Interviewer: The target is the ketoreductase domain of reducing polyketide synthase 8 from Fusarium mangiferae: TYLLLGLAGDFGISIALWMFDSGARHVVLASRNPVVLQPVVDHVAATHGATLRFMAIDICDEGSLSAAWAEIHTSMPPVGGIMNGAMLMRDQLFADQPWSDFSAVMGPKVRGTQNLVALLDREVAPEQLDFVVFFSSAVAVAGNGGQTAYGSSNWFMQGTASNMRQRGYPGCVVHIGGV

The starting design is a 94-residue minibinder: MSLFEKAFEKFLNASYSEWQDLMDEIYELLSEYLKEDYEKFLEEFKQFLKNNGASEITIEYITKYLEKGGPSEDSVMHVMLIIFMEGTAKKPMQ

This is the structural model for those sequences.
């Protein structure tokens, strides 16, 4: 089973369809409030004999994450790959949001990533995972003050992935802009 | 061999310890190509998808999302991730 966190939109659907064409049989698209696209679910079942499932998961809530993890392992094969899209911005919000609230927006995303890493350390041997992909925020630009919390979160994601690789996990970061 | 096929072979032959450097390198190459000729970029990527077994519905969804984003960094990231996933899916051990 592949778990795509924070990716229950058009982007995640395109990735999931590619995964099914490449041989995947169980994909979970998760976000806090996913919109189920039943025609795609039905299509994947009919053409691949495969399962596309939408789940409401709040990665920042350990209880939500743990409950979803248990549900997946009860009803589907073990998780063999993970994408963490929690750091992806829903829109270009930094231009439209008060700068003073930046840390309040980014703090929960860091905590969610830490929750995921802790879960993997407890529940998953590194050999079980084909990949662990962390998405870095697209706003790596030093526009507003040059020392944004975004820059810190990018370093956090790279450090997190590097630490996981040192422990045998197949971790990497996918950057959006400003690399 | 297209840039996309070259990128795929690099991911296929890489260990996970090499992924980060490869992703950074490939991202820059794709970004330059997309800026140079977006329409050729898109046409060649569609051919890459067909050559690697993508169904018509998969090509439609990927292409529609890419066209919506246009010649943007989101499109480059999308393409790179698709190629990365194909390389990891074809590995003998998983």
């Amino acid at each position: 089973t592949y778990l795509l966190l924070g990716l229950a939109g058009d982007f995640g659907i395109s990735i999931a369809l590619w995964m099914f064409d490449s041989g995947a049989r169980h994909v979970v698209l998760a976000s806090r409030n996913p919109v189920v696209l039943q025609p795609v679910v039905d299509h994947v079942a009919a053409t691949h004999g495969a399962t596309l499932r939408f789940m409401a998961i709040d990665i920042c809530d350990e209880g939500s994450l743990s409950a979803a993890w248990a549900e997946i392992h009860t009803s589907m094969p073990p998780v063999g790959g993970i994408m963490n899209g929690a750091m992806l911005m829903r829109d270009q919000l930094f231009a439209d949001q008060p700068w003073s609230d930046f840390s309040a927006v980014m703090g929960p995303k860091v905590r969610g990533t830490q929750n995921l890493v802790a879960l993997l350390d407890r529940e998953v041997a590194p050999e079980q995972l084909d990949f662990v992909v962390f998405f870095s925020s697209a706003v790596a630009v030093a526009g507003n003050g040059g020392q944004t919390a975004y820059g810190s979160s990018n370093w956090f994601m790279q450090g997190t992935a590097s630490n996981m690789r040192q422990r045998g996990y197949p971790g990497c970061v996918v950057h959006i802009g400003g690399v | 061999m297209s840039l996309f096929e070259k990128a795929f072979e690099k991911f296929l032959n890489a260990s996970y310890s090499e992924w980060q450097d490869l992703m950074d390198e490939i991202y820059e190459l794709l970004s330059e190509y997309l800026k140079e000729d977006y329409e050729k970029f898109l046409e060649e990527f569609k051919q890459f998808l067909k050559n690697n077994g993508a169904s018509e519905i998969t090509i439609e969804y990927i292409t529609k999302y890419l066209e919506k984003g246009g010649p943007s960094e989101d499109s480059v990231m999308h393409v790179m991730l698709i190629i990365f996933m194909e390389g990891t899916a074809k590995k003998p051990m998983q």

How does it sit?

Designer: Its helix 5 lays M77, L81, I82 and M85 across a hydrophobic surface that includes target F11, I15, W18 and F135. Helix 2 meets the target strand at C172 to V174, while helix 4 runs along target D10 to D21. All structures and binding effects here are computed, and none has been tested experimentally.

Interviewer: Are the binder replacements G53H, I82A and A89H bad news for binding?

Designer: Yes, the prediction is very bad news. A82 keeps the backbone hydrogen bond to target W18 but loses isoleucine's packing against target I15 and W18. H53 only grazes the target, as glycine does, and H89 reaches target Y2. A hollow at position 82 is a plausible cause, though it isn't isolated.

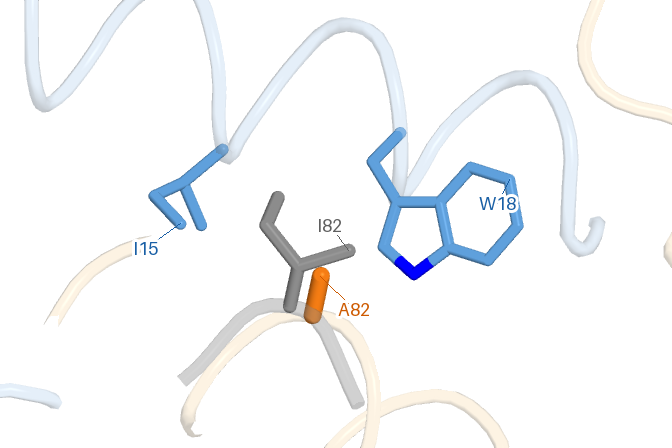
Binder I82A beside target I15 and W18, with the old side chain gray, the new one orange and target residues blue. These views use one predicted model apiece and draw its polar contacts as dashes; a bond that most other predictions lack is treated as absent in the text.

Interviewer: Are Q20D, M80Y and M85K likely to make the binder stickier?

Designer: No, likely less sticky, and the pose changes. D20 trades a hydrogen bond to target V173 for a salt bridge with target R165, and Y80 lies against target S14, I15 and W18. K85 loses methionine's contacts with target M19, M83 and F131, a greasy patch that probably suits a charge poorly.

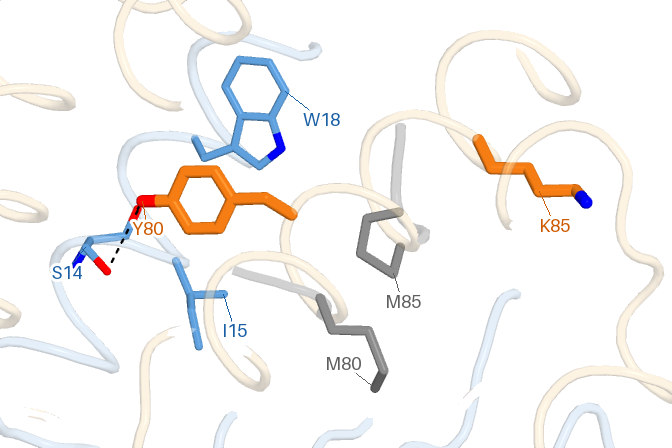
Binder M80Y and M85K with target S14, I15 and W18, the old binder overlaid on the new pose.

Interviewer: What happens to binding with D74Y and E86A?

Designer: Predicted binding increases, making this candidate the incumbent, the design that further replacements build on. Where aspartate only skims target I176, Y74 rests against target L93 and I176. A86 keeps contact with target W18 but gives up a hydrogen bond to target S22. The added nonpolar packing may outweigh that loss.

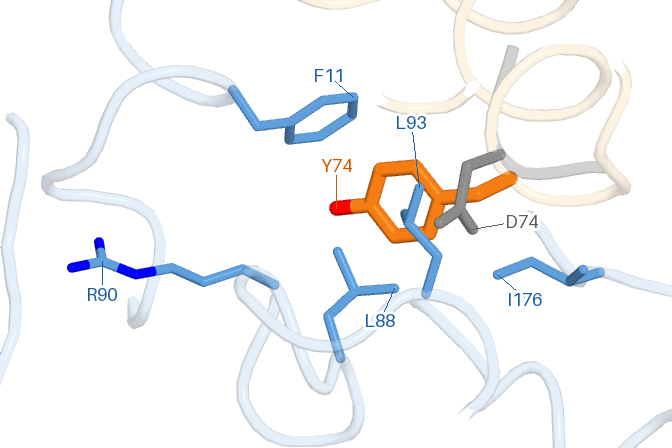
Binder D74Y with target F11, L88, R90, L93 and I176.

Interviewer: Are Y16P, K35L, E39D and Y65F likely to be harmful?

Designer: No, they are predicted to be neutral, so the incumbent stays. P16 retains target P170 but loses target R165 and the hydrogen bond to target G168. F65 keeps tyrosine's packing and adds target R90. Binder positions 35 and 39 make no lasting contact either way.

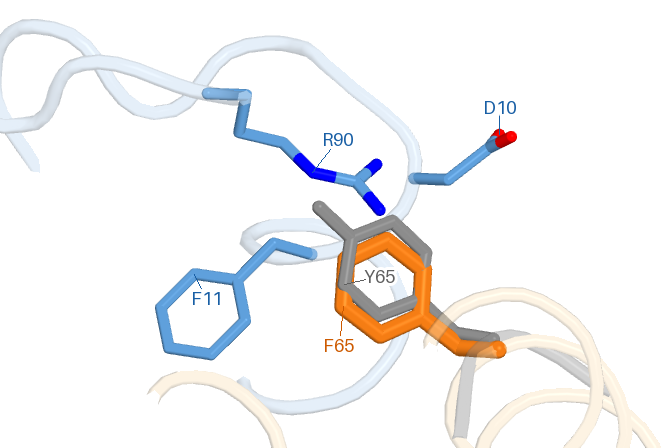
Binder Y65F with target D10, F11 and R90.

Interviewer: Does binding survive Y16P and G69E intact?

Designer: Yes, it is modelled as about unchanged, and neither is kept. P16 again holds only target P170, while E69 forms a salt bridge with target R90 where glycine offers nothing. The effects may cancel, or both may be small.

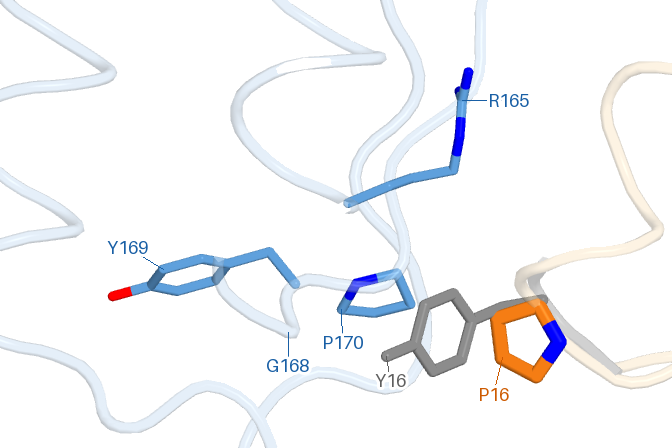
Binder Y16P with target R165, G168, Y169 and P170.

Interviewer: Are I57F, G69E and M85L bad news?

Designer: No, the prediction is good news, and this becomes the incumbent. F57 keeps target H43 and adds target L17, and E69 pairs with target R90. L85 preserves methionine's hydrophobic contacts and also reaches target W18. Any of these could contribute.

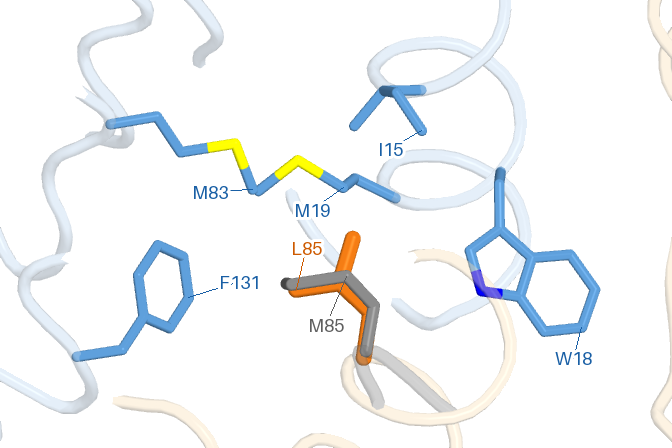
Binder M85L with target I15, W18, M19, M83 and F131.

Interviewer: Would Y65F, H78L, A89F and M93N make it stickier?

Designer: No, it is expected to be less sticky. L78 packs against target F11, S14 and I15 but cannot make histidine's hydrogen bond to S14. F65 keeps the same partners, F89 spreads over target Y2, M19 and S22, and N93 loses methionine's contact with target Y2.

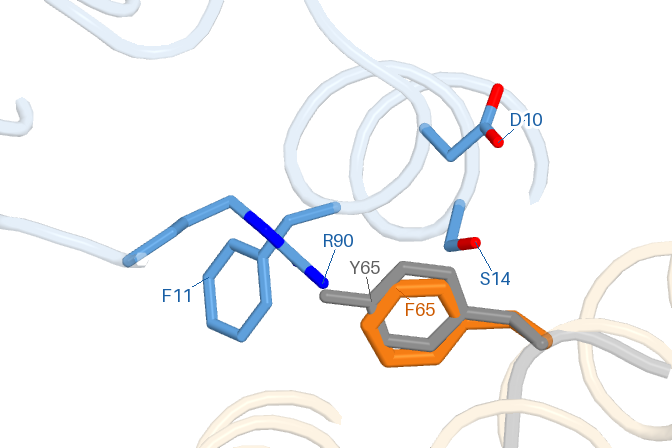
Binder Y65F with target D10, F11, S14 and R90.

Interviewer: What happens with just Y65F, A89F and M93N?

Designer: Computed binding stays put, as does the incumbent. F65 and F89 sit much as in the previous candidate, while N93 now hydrogen bonds to the backbone of target D21 and S22. The two candidates differ only by H78L, so leucine is a liability in this setting, perhaps through the missing hydrogen bond to target S14.

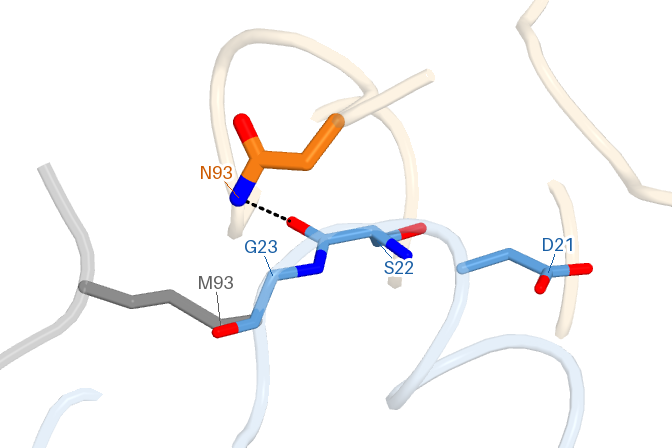
Binder M93N with target D21, S22 and G23, the old binder overlaid on the new pose.

Interviewer: Are Y74E, H78L, L81T and M93N likely to do harm?

Designer: Yes, slight harm is predicted. E74 loses tyrosine's packing and its hydrogen bonds to the backbone of target M89 and R90. The smaller, more polar T81 lets go of target F11. L78 again swaps a hydrogen bond for packing, and N93 finds no stable partner.

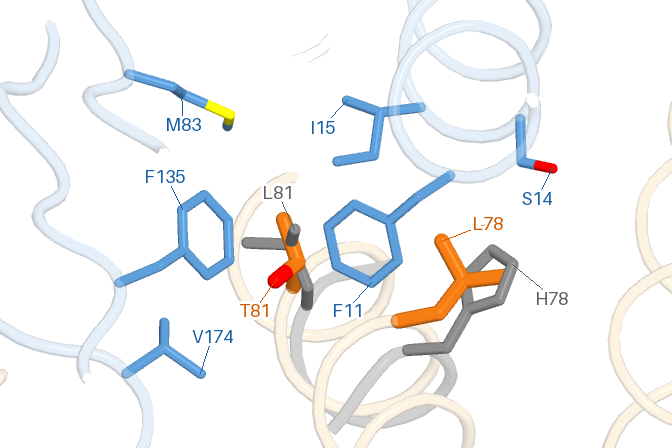
Binder L81T and H78L with target F11, S14, I15, M83, F135 and V174.

Interviewer: Does binding come through Y65F and H78L intact?

Designer: No, it weakens slightly in the model. F65 still covers target D10 and F11, while L78 gains target I15 at the cost of the hydrogen bond to target S14. Elsewhere, binder Y16 and W19 lose contacts, so the cause need not be local.

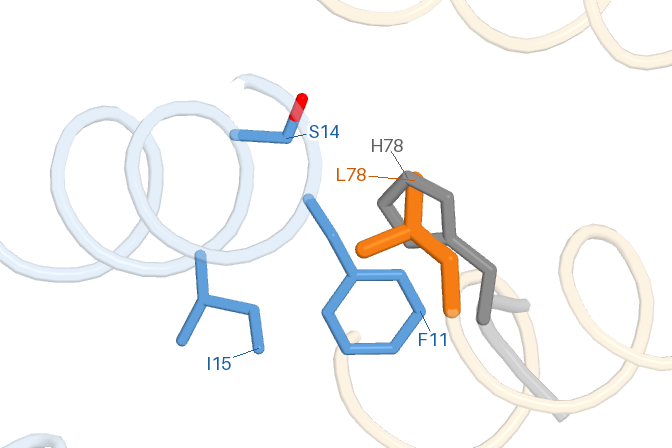
Binder H78L with target F11, S14 and I15.

Interviewer: Is the combination of Y65F, H78L and M93N bad news?

Designer: Yes, predicted binding is plainly worse. F65 and L78 have the same partners as in the previous candidate, and N93 leaves target Y2 to merely brush target G23. That may explain the larger drop, although asparagine is tolerated alongside binder H78 and F89.

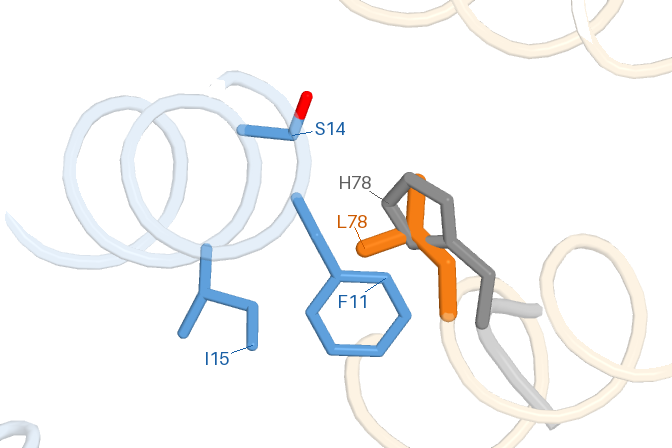
Binder H78L beside target F11, S14 and I15.

Interviewer: Are M23E, S55N, H78I and I82F likely to make it stickier?

Designer: No, it is predicted to be far less sticky, and the pose shifts. Charged E23 loses methionine's packing against target C172 and V174. I78 drops the hydrogen bond to target S14, and F82 the backbone one to target W18, while N55 keeps its bonds to target D21. A misplaced charge and an oversized ring are both reasonable suspects.

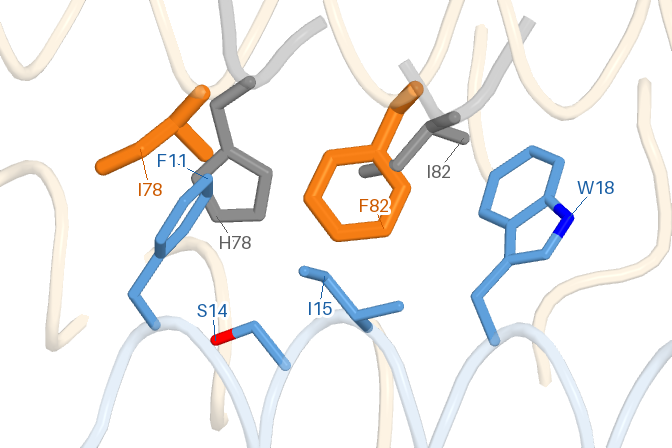
Binder I82F and H78I with target F11, S14, I15 and W18.

Interviewer: What happens to binding with H78L, T88I, A89F and P92K?

Designer: Predicted binding increases slightly, giving a new incumbent. Unlike proline, K92 engages the target, forming a salt bridge with its D130. F89 covers target Y2, M19 and S22, well beyond alanine's reach, and I88 just skims target D130 and F131. L78 still lacks histidine's hydrogen bond, so its companions may be compensating for it.

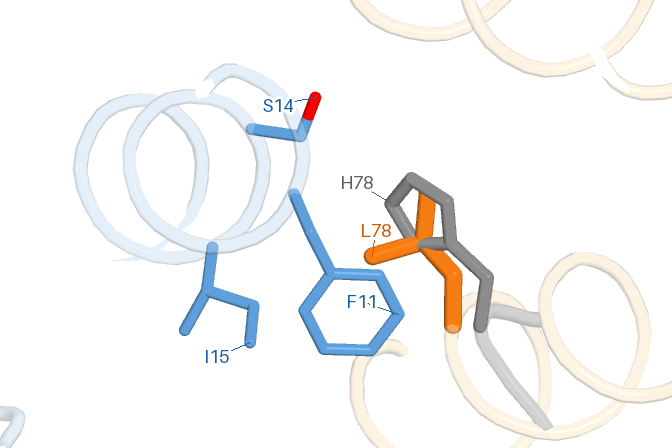
Binder H78L shown with target F11, S14 and I15.

Interviewer: Are F57Y, Y74E and M80L likely to be harmful?

Designer: No, they are expected to be neutral, and the incumbent stands. Y57 keeps target L17 and H43, while L80 loosens the contact with target V174. E74 exchanges a hydrogen bond to the backbone of target R90 for a salt bridge with it, possibly an even trade.

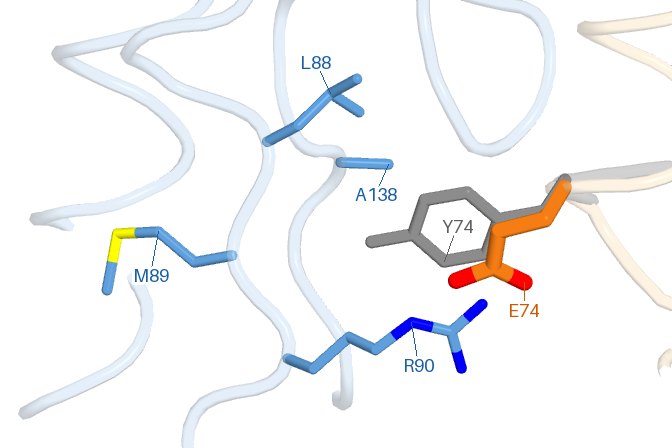
Binder Y74E with target L88, M89, R90 and A138.

Interviewer: Which candidate is best overall?

Designer: The one carrying I57F, G69E, D74Y, H78L, M85L, E86A, T88I, A89F and P92K. It is predicted to bind far better than the start, with a confidently modelled interface.

Its sequence is: MSLFEKAFEKFLNASYSEWQDLMDEIYELLSEYLKEDYEKFLEEFKQFLKNNGASEFTIEYITKYLEKEGPSEYSVMLVMLIIFLAGIFKKKMQ

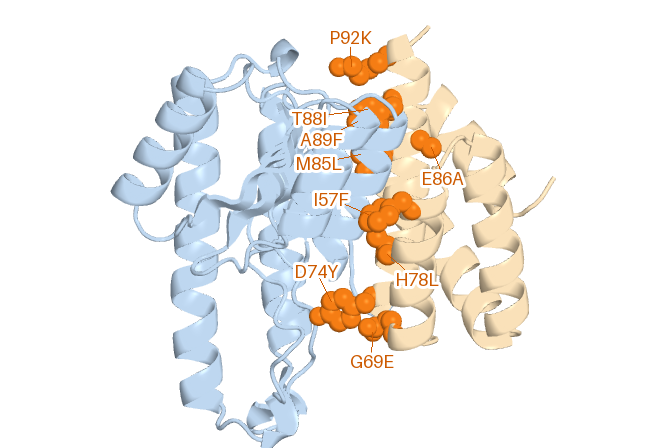
The final complex, with the target pale blue, the binder pale orange and side chains that differ from the start as orange spheres.

Interviewer: What does this target want from a binder?

Designer: The predictions favor a hydrophobic face on helix 5, with M77, L81, I82 and L85 covering target F11, W18, M19, F131 and F135. Flanking it, nonpolar binder W19 and M23 meet target C172, and aromatic rings at binder 57, 61 and 65 line the other side.

Around that core they favor matched polar partners: binder Q20 with the backbone of target V173, S55 and T58 with target D21, E69 with target R90, and K92 with target D130. Tyrosine or glutamate at binder 74 can also engage target R90. At binder 78, histidine's hydrogen bond appears useful, even though the best design has leucine.

They disfavor candidates that shrink or enlarge binder I82, or put a charge at binder 23 or 85. Those replacements all come in groups, so each warning is an inference.